# Mutating a nanobody against translation initiation factor 1A

The starting design is a nanobody that lies against translation initiation factor 1A from Nanoarchaeales, with CDR2 along a target strand and CDR3 beside the end of a helix. All structures and outcomes here are computed, not measured.

Target: MKLKIVTVKIGDERVELAIPEEDEVIGIVEQALGWAHYRVKCFDGVERICRVPRPRRWTKDKFRFNVAEGNYVLVKPWPNSKDKGDIIYKYDRKQVEALKKLGYLEEEF

Starting nanobody: QVQLQESGGGLVQAGGSLRLSCVASGRISSSTLMVWFRQAPGKERKFVAAIRNEVEAYAESVKGRFTISRDNAKNTVHLQMNSLKPEDTAVYYCHSGRNMTDLDYWGKGTQVTVSS

The predicted pose of the binder on its target:
């Protein structure tokens, strides 16, 4: 799966981040469930049980995001299971700020 | 209800430049999200650039070559496209809204064709 990376310019700073493709959605991790599974409240209105996909045998655990409750994540829902998905990207604080300024988050202020 | 009209497309040789315009029929402000997408024949629509307030975002494929800007007095957003490549050939669509999940786009787009 290929991430769509964009560069966001905020004042003098540049922040690179993944944006959702048509079949991807942003959400907030509500609960860690163990075994790299998480309950995620996605911004399409669906609450999903999501996993951090396990790296294949030749990759370091760097592909395992250190996901915690309250983190913003990019979810790819499973095609045949609307209530499940994969966490494919984790946003840091600056990236979340950029998402908010661009209106990728459904936050009402 | 806001309606958007794109213009400025055309045929241009590789390496050339074009300036696209998107004029809104209703009032827009600096806090209105304005987004350019493009769609080549047989392909999915792809994000190009966006502007909201002082924040600009660019797809990696156009970074450094395209510049988005806004003229709120004229309810217009521009996309300056430099160093054009055949891969930039597409119909370019302008969208507006409160956020990326609430975009109201209602235009026919403007064709950009870049010949080698």
């Amino acid at each position: 799966m290929k991430l769509k990376i964009v560069t966001v310019k905020i004042g003098d700073e540049r922040v690179e981040l993944a944006i959702p493709e048509e079949d991807e959605v942003i959400g907030i991790v509500e609960q860690a469930l163990g075994w790299a599974h998480y309950r995620v409240k996605c911004f399409d209105g669906v609450e999903r049980i999501c996993r951090v996909p396990r790296p294949r045998r030749w990759t370091k655990d760097k592909f395992r995001f250190n996901v915690a409750e309250g983190n913003y994540v990019l979810v790819k829902p499973w095609p045949n299971s609307k209530d499940k998905g994969d966490i494919i990207y984790k946003y840091d604080r600056k990236q979340v700020e950029a998402l908010k300024k661009l209106g990728y988050l459904e936050e009402e202020f | 209800q806001v309606q958007l009209q794109e213009s400025g497309g055309g045929l241009v040789q590789a390496g050339g430049s074009l300036r696209l315009s998107c004029v809104a029929s209703g009032r827009i402000s600096s806090s209105t999200l304005m987004v350019w997408f493009r769609q080549a024949p047989g392909k999915e629509r792809k994000f190009v650039a966006a502007i909201r307030n002082e924040v600009e975002a660019y797809a990696e494929s156009v970074k450094g070559r395209f510049t988005i800007s806004r003229d709120n007095a004229k309810n217009t957003v521009h996309l300056q496209m430099n160093s054009l490549k055949p891969e930039d050939t597409a119909v370019y669509y302008c969208h507006s809204g409160r956020n990326m999940t609430d975009l109201d786009y209602w235009g026919k787009g403007t064709q950009v064709t870049v010949s080698s």

Numbering is sequential along each chain, not by an antibody scheme. Binder Glu56 and Tyr58 pair their backbones with target Lys9 and Thr7. Binder Arg52, Val55 and Ala57 gather around target Leu102, while binder Asn99 and Met100 meet the target loop at Gly103 and Tyr104. This design is the first parent sequence.

## 1. Arg52→Tyr

What happens when tyrosine replaces this CDR2 arginine?

Prediction: Computed binding drops sharply. Arg52 rests against target Leu102, but the mutant cannot be placed reliably, so its contacts are unknown. A rigid ring may fit poorly where a flexible chain could bend around the helix end.

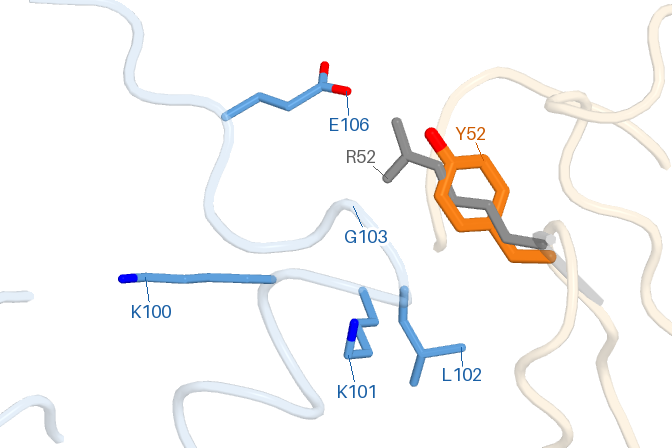
Arg52→Tyr near target Lys101, Leu102 and Gly103, with the old side chain gray, the new one orange and target residues blue. The close-ups each come from a single predicted structure, whose polar contacts are dashed; the discussion ignores those that don't recur across predictions.

## 2. Asn99→Gly

How does CDR3 fare without this side chain?

Prediction: The mutant comes out ahead and becomes the parent sequence. Asn99 lay against target Gly103, whereas glycine only grazes it and target Leu102. Binder Glu56 also gains a salt bridge to target Lys9. Glycine's small size and backbone freedom may help the loop settle.

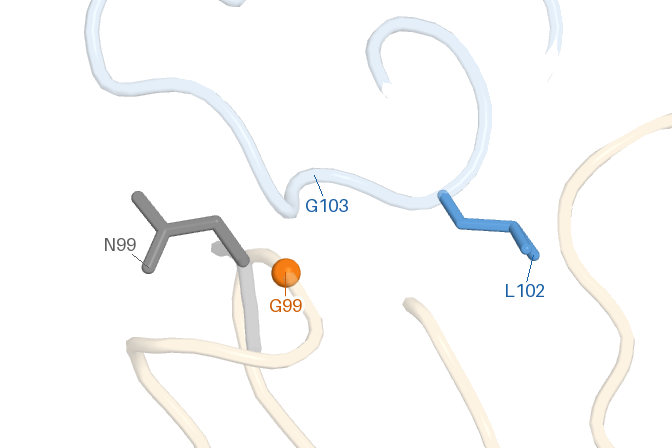
Asn99→Gly beside target Leu102 and Gly103.

## 3. Glu54→Tyr + Val55→Tyr

What do two neighbouring tyrosines do in CDR2?

Prediction: Predicted binding is much weaker. Binder residue 54 stays marginal, near target Lys9. Tyr55 keeps valine's contacts with target Ile10 and Lys101 and adds a hydrogen bond to that lysine. These contacts do not explain the loss, and neither substitution can be singled out.

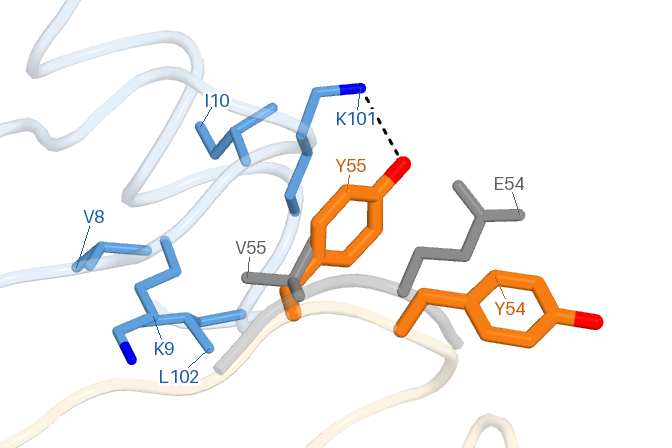
Glu54→Tyr + Val55→Tyr with target Lys9, Ile10, Lys101 and Leu102.

## 4. Arg52→Asn + Gly99→Asn

What follows from putting asparagine at both positions?

Prediction: The pair is expected to reduce affinity. Asn52 keeps arginine's hydrogen bond to the target Lys101 backbone, and Asn99 bonds to the backbone of target Gly103. Binder Glu54 gains a salt bridge to target Lys101, but binder Ala57 loses target Leu102. Undoing the favorable glycine may be enough to explain the decline.

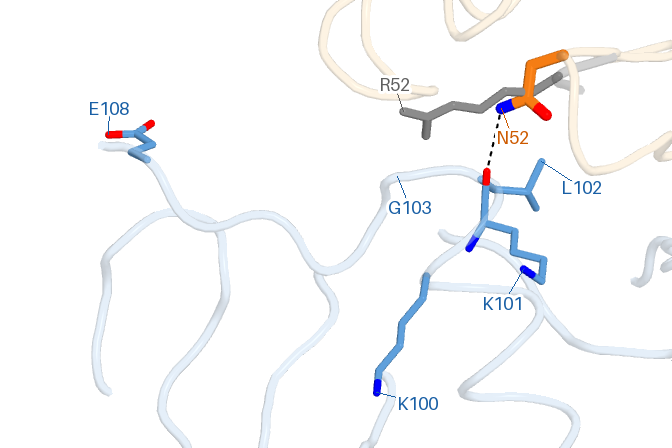
Arg52→Asn near target Lys100, Lys101 and Leu102.

## 5. Arg52→Pro

How does proline compare with arginine here?

Prediction: It falls far behind in the prediction. Arg52 donates a hydrogen bond to the target Lys101 backbone, which proline cannot do. Proline may also distort CDR2, though the mutant yields no dependable pose to examine.

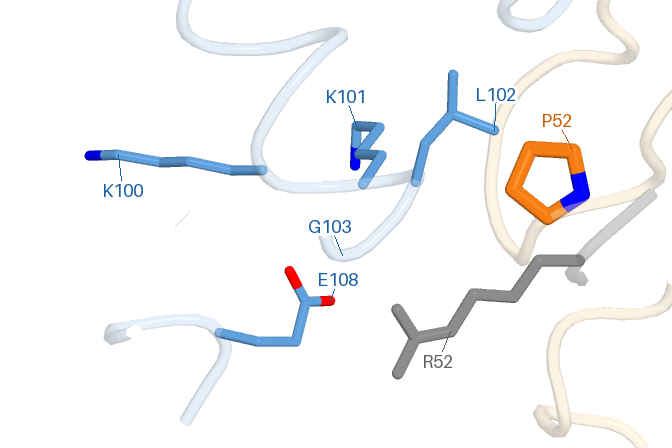
Arg52→Pro laid onto the earlier pose, near target Lys100, Lys101 and Leu102.

## 6. Leu33→Ile + Thr101→Ala

What comes of reshaping a CDR1 side chain while trimming one in CDR3?

Prediction: Computed binding goes up, and both substitutions join the parent sequence. Ile33 sits against target Leu102, which leucine only brushed. Thr101 hydrogen-bonded to the backbone of target Gly103; Ala101 does so through its own backbone and stays against target Tyr104. Better hydrophobic packing, closer backbone pairing or both could be responsible.

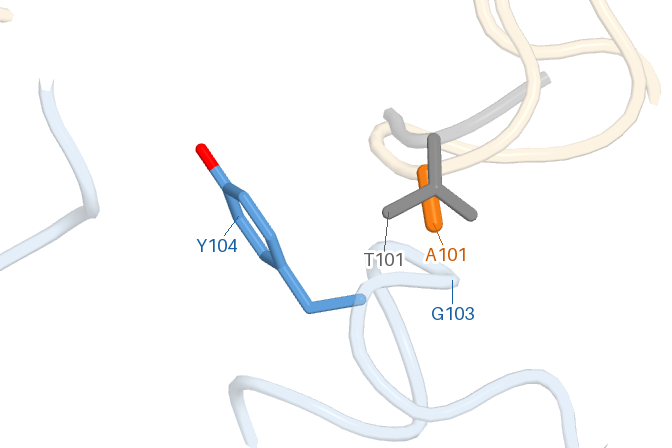
Thr101→Ala beside target Gly103 and Tyr104.

## 7. Arg98→Leu

What if this charged CDR3 residue becomes hydrophobic?

Prediction: Modelled binding is weaker. Arg98 had no lasting target contact, and leucine reaches target Tyr104. However, binder Met100 loses its backbone hydrogen bonds to target Leu102 and Gly103, along with its packing against that leucine. The new contact seems to come at the cost of the loop's alignment.

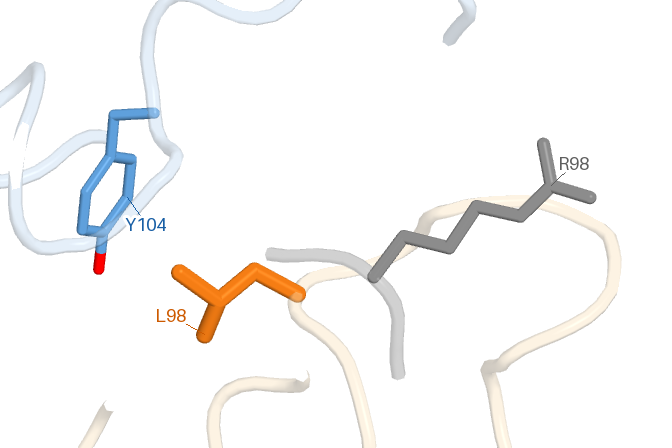
Arg98→Leu near target Tyr104, with the old binder laid onto the new pose.

## 8. Asp102→Asn + Asp104→Gln

Does it matter if two CDR3 acids become neutral amides?

Prediction: The change is expected to enhance affinity, and this mutant is the new parent sequence. Neither position touches the target steadily before or after, so contacts offer no explanation. Removing negative charge might ease longer-range repulsion from target Glu106 and Glu108, or alter the loop's shape.

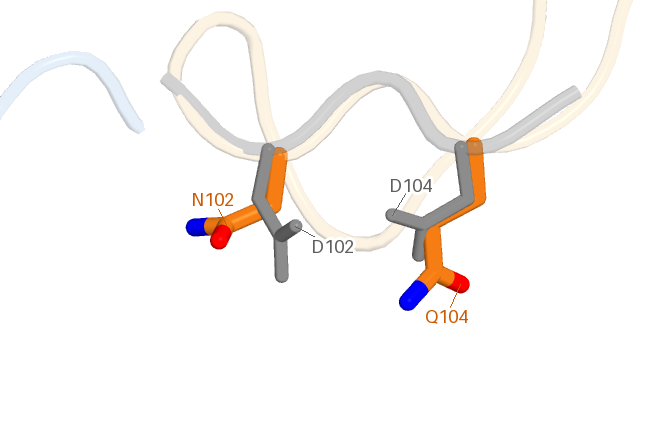
Asp102→Asn + Asp104→Gln, with no target residue close enough to draw.

## 9. Ala59→Ile + Gly99→Asp

How does the design respond when these two small residues grow?

Prediction: Computed binding goes down. Ala59 skimmed target Ile5 and Val6, while isoleucine leans on target Lys4. Asp99 hardly reaches target Gly103. Meanwhile, target Leu102 loses its packing with binder Ile33 and Val55 and its backbone bond to binder Met100, probably outweighing the added contact.

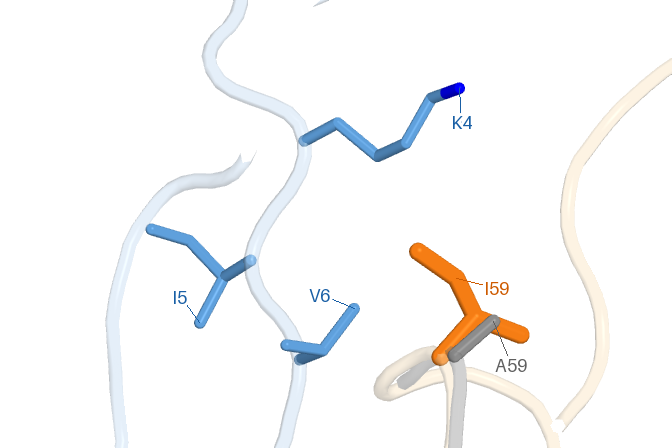
Ala59→Ile alongside target Lys4, Ile5 and Val6.

## 10. Ala57→Tyr + Ala101→Trp

What is the effect of exchanging two interface alanines for aromatics?

Prediction: Expected affinity falls steeply. Ala57 nestles against target Val8 and Leu102, and Ala101 against target Gly103 and Tyr104. The mutant has no trustworthy pose. Crowding is plausible where a methyl group already reaches the target, but either ring could be the cause.

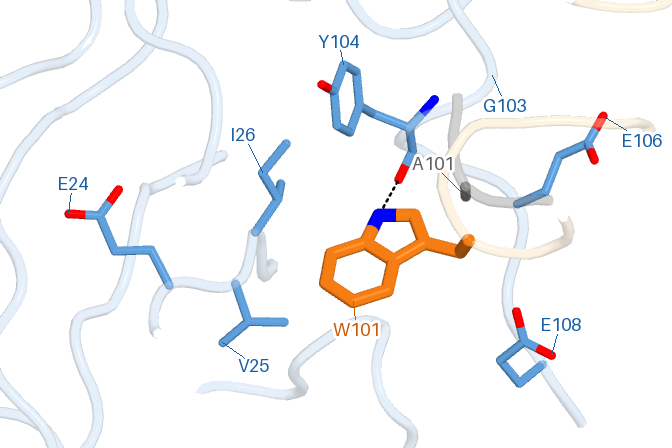
Ala101→Trp with target residues including Val25, Gly103 and Tyr104.

## 11. Ile33→Thr + Tyr58→Lys

What results from a hydroxyl at 33 and a positive charge at 58?

Prediction: The mutant trails the parent sequence in predicted binding. Lys58 preserves the backbone bond to target Thr7, while Thr33 trades packing against target Leu102 for a hydrogen bond to its backbone. The pose shifts: binder Met100 lets go of that leucine, and binder Lys63 loses its salt bridge to target Glu16. A polar bond may be a poor replacement for hydrophobic cover, although neither substitution is tested alone.

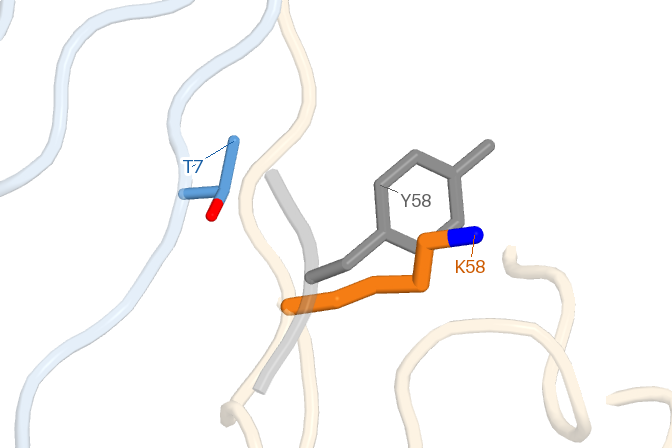
Tyr58→Lys next to target Thr7.

## 12. Val55→Met + Met100→Tyr

How do larger side chains perform at these two interface positions?

Prediction: Predicted binding is far weaker. Val55 fits among target Ile10, Lys101 and Leu102, and Met100 lies against target Leu102 and Tyr104. Extra bulk may overfill either site, but the mutant's placement is too uncertain to tell.

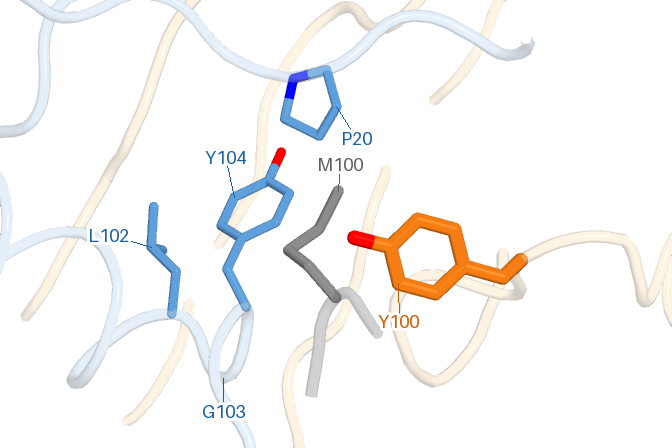
Met100→Tyr laid onto the earlier pose, with target Pro20, Leu102, Gly103 and Tyr104.

## 13. Glu54→Asp + Arg98→Glu

What happens with a shorter acid in CDR2 and a reversed charge in CDR3?

Prediction: Computed binding is about the same, and the parent sequence stays. Binder residue 54 still only brushes the target near Lys9, and residue 98 still has no steady partner. Both appear peripheral enough to accept these polar replacements.

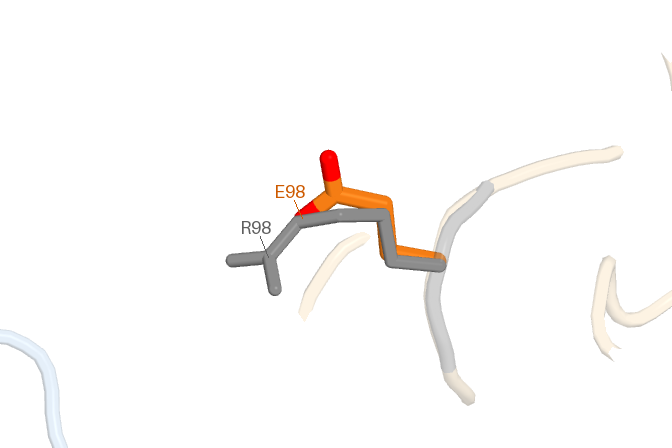
Arg98→Glu, with no target residue near enough to show.

## 14. Ala101→Asn

What does an amide side chain do at this CDR3 position?

Prediction: The mutant finishes level in the prediction and is not carried forward. Asn101 retains alanine's contacts with target Gly103 and Tyr104, adds a hydrogen bond to the latter's backbone and reaches target Glu108. The cost of stripping water from the amide may cancel these gains.

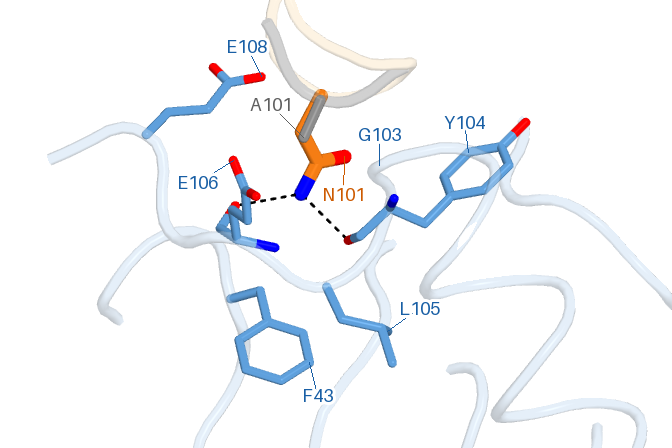
Ala101→Asn among target Gly103, Tyr104 and Glu108.

## 15. Arg52→Val + Ala59→Met

How do two hydrophobic substitutions in CDR2 compare with the parent sequence?

Prediction: Expected affinity is essentially unchanged, and neither is kept. Val52 lacks arginine's hydrogen bonds to the backbones of target Lys100 and Lys101 but still touches target Leu102, which binder Val55 loses. Met59, like alanine, skims target Ile5 and Val6. Arginine's bonds thus look dispensable here, perhaps because a compact side chain still covers the leucine.

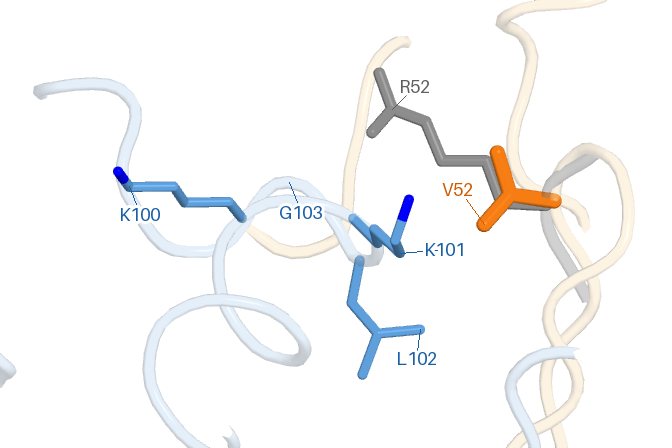
Arg52→Val near target Lys100, Lys101 and Leu102.

## 16. Gly99→Asn + Asn102→Gly

What if glycine and asparagine trade places within CDR3?

Prediction: The swap comes out behind. Asn99 presses on target Gly103 and Glu106, where glycine made little contact, and binder residue 102 remains unengaged. Binder Ile33 loses its packing with target Leu102, Met100 its backbone bond to that leucine, and Arg52 its bond to target Lys100. This agrees with the second mutant, which isolates glycine's advantage at 99.

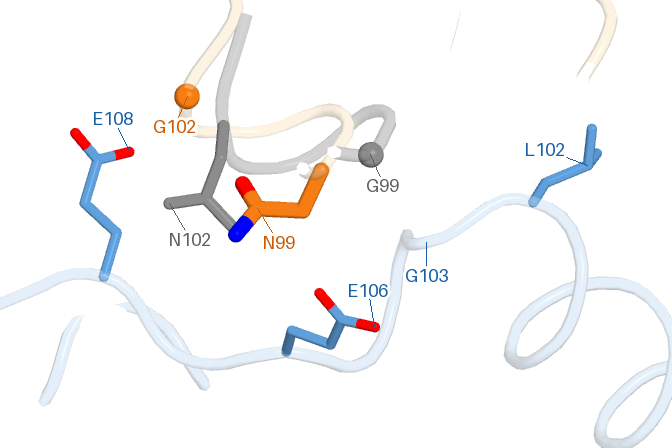
Gly99→Asn + Asn102→Gly with target Leu102, Gly103, Glu106 and Glu108.

## 17. Glu54→Thr + Gly99→Met

What do threonine at 54 and methionine at 99 bring?

Prediction: They are expected to reduce affinity greatly. Thr54 stays at the fringe near target Lys9. Met99 reaches target Ile19 and Leu102, but binder Met100 loses its hold on that leucine and its backbone bond to target Gly103, and now meets target Pro20. The new methionine apparently displaces its neighbour.

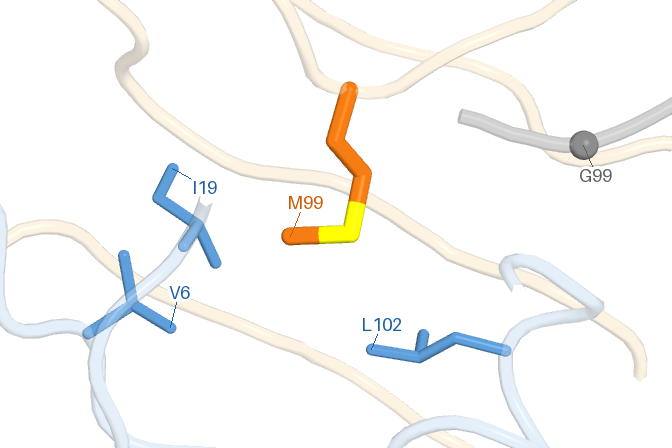
Gly99→Met near target Val6, Ile19 and Leu102, with the old binder laid onto the new pose.

## 18. Ile33→Phe + Ala101→Ile

How does added hydrophobic bulk play out in CDR1 and CDR3?

Prediction: Computed binding goes down by a wide margin. Phe33 still touches target Leu102 and Ile101 still touches target Tyr104, but alanine's backbone bond to target Gly103 is gone. Binder Arg52 also loses its contacts with target Lys100, Lys101 and Leu102. Either larger side chain may wedge the surfaces apart.

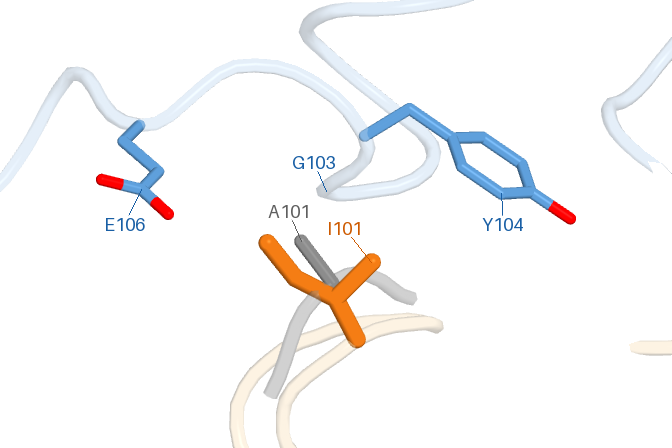
Ala101→Ile beside target Gly103, Tyr104 and Glu106.

## What this target wants from a binder

The best design is the eighth mutant, carrying Leu33→Ile + Asn99→Gly + Thr101→Ala + Asp102→Asn + Asp104→Gln. Its predicted binding is far stronger than the starting design's, and its interface is modelled with confidence.

Final nanobody: QVQLQESGGGLVQAGGSLRLSCVASGRISSSTIMVWFRQAPGKERKFVAAIRNEVEAYAESVKGRFTISRDNAKNTVHLQMNSLKPEDTAVYYCHSGRGMANLQYWGKGTQVTVSS

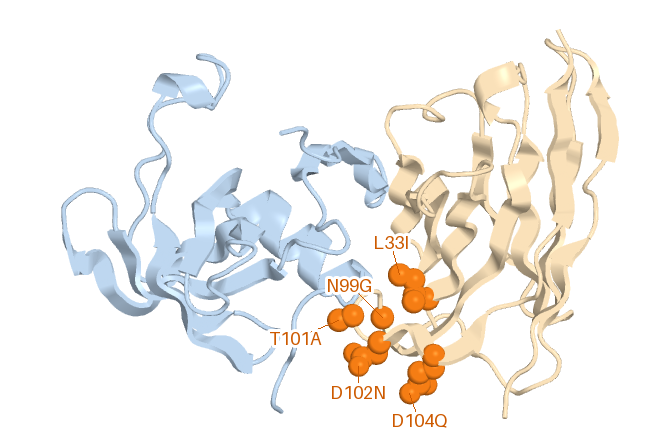
The final complex, with the target pale blue, the binder pale orange and side chains that differ from the start as orange spheres.

The predictions favor a snug enclosure of target Leu102 by binder Ile33, Arg52, Val55, Ala57 and Met100. Aliphatic surfaces suit this site, including arginine's stem or valine at 52. Every mutant placing an aromatic ring at one of these positions fares far worse, though only Tyr52 is tested alone.

Backbone pairing flanks this core. Binder Glu56, Tyr58 and Glu60 follow target Lys9, Thr7 and Ile5, while binder Met100 and Ala101 hold the target backbone around Gly103. In the framework, Phe47 covers target Val6 and Ile19, and Lys63 bridges to target Glu16.

In CDR3, the predictions favor glycine at 99, a small residue such as alanine or asparagine at 101, and neutral amides together at 102 and 104. They disfavor proline at 52 and any new side-chain contact gained at the expense of the CDR3 backbone pairing or the packing around target Leu102.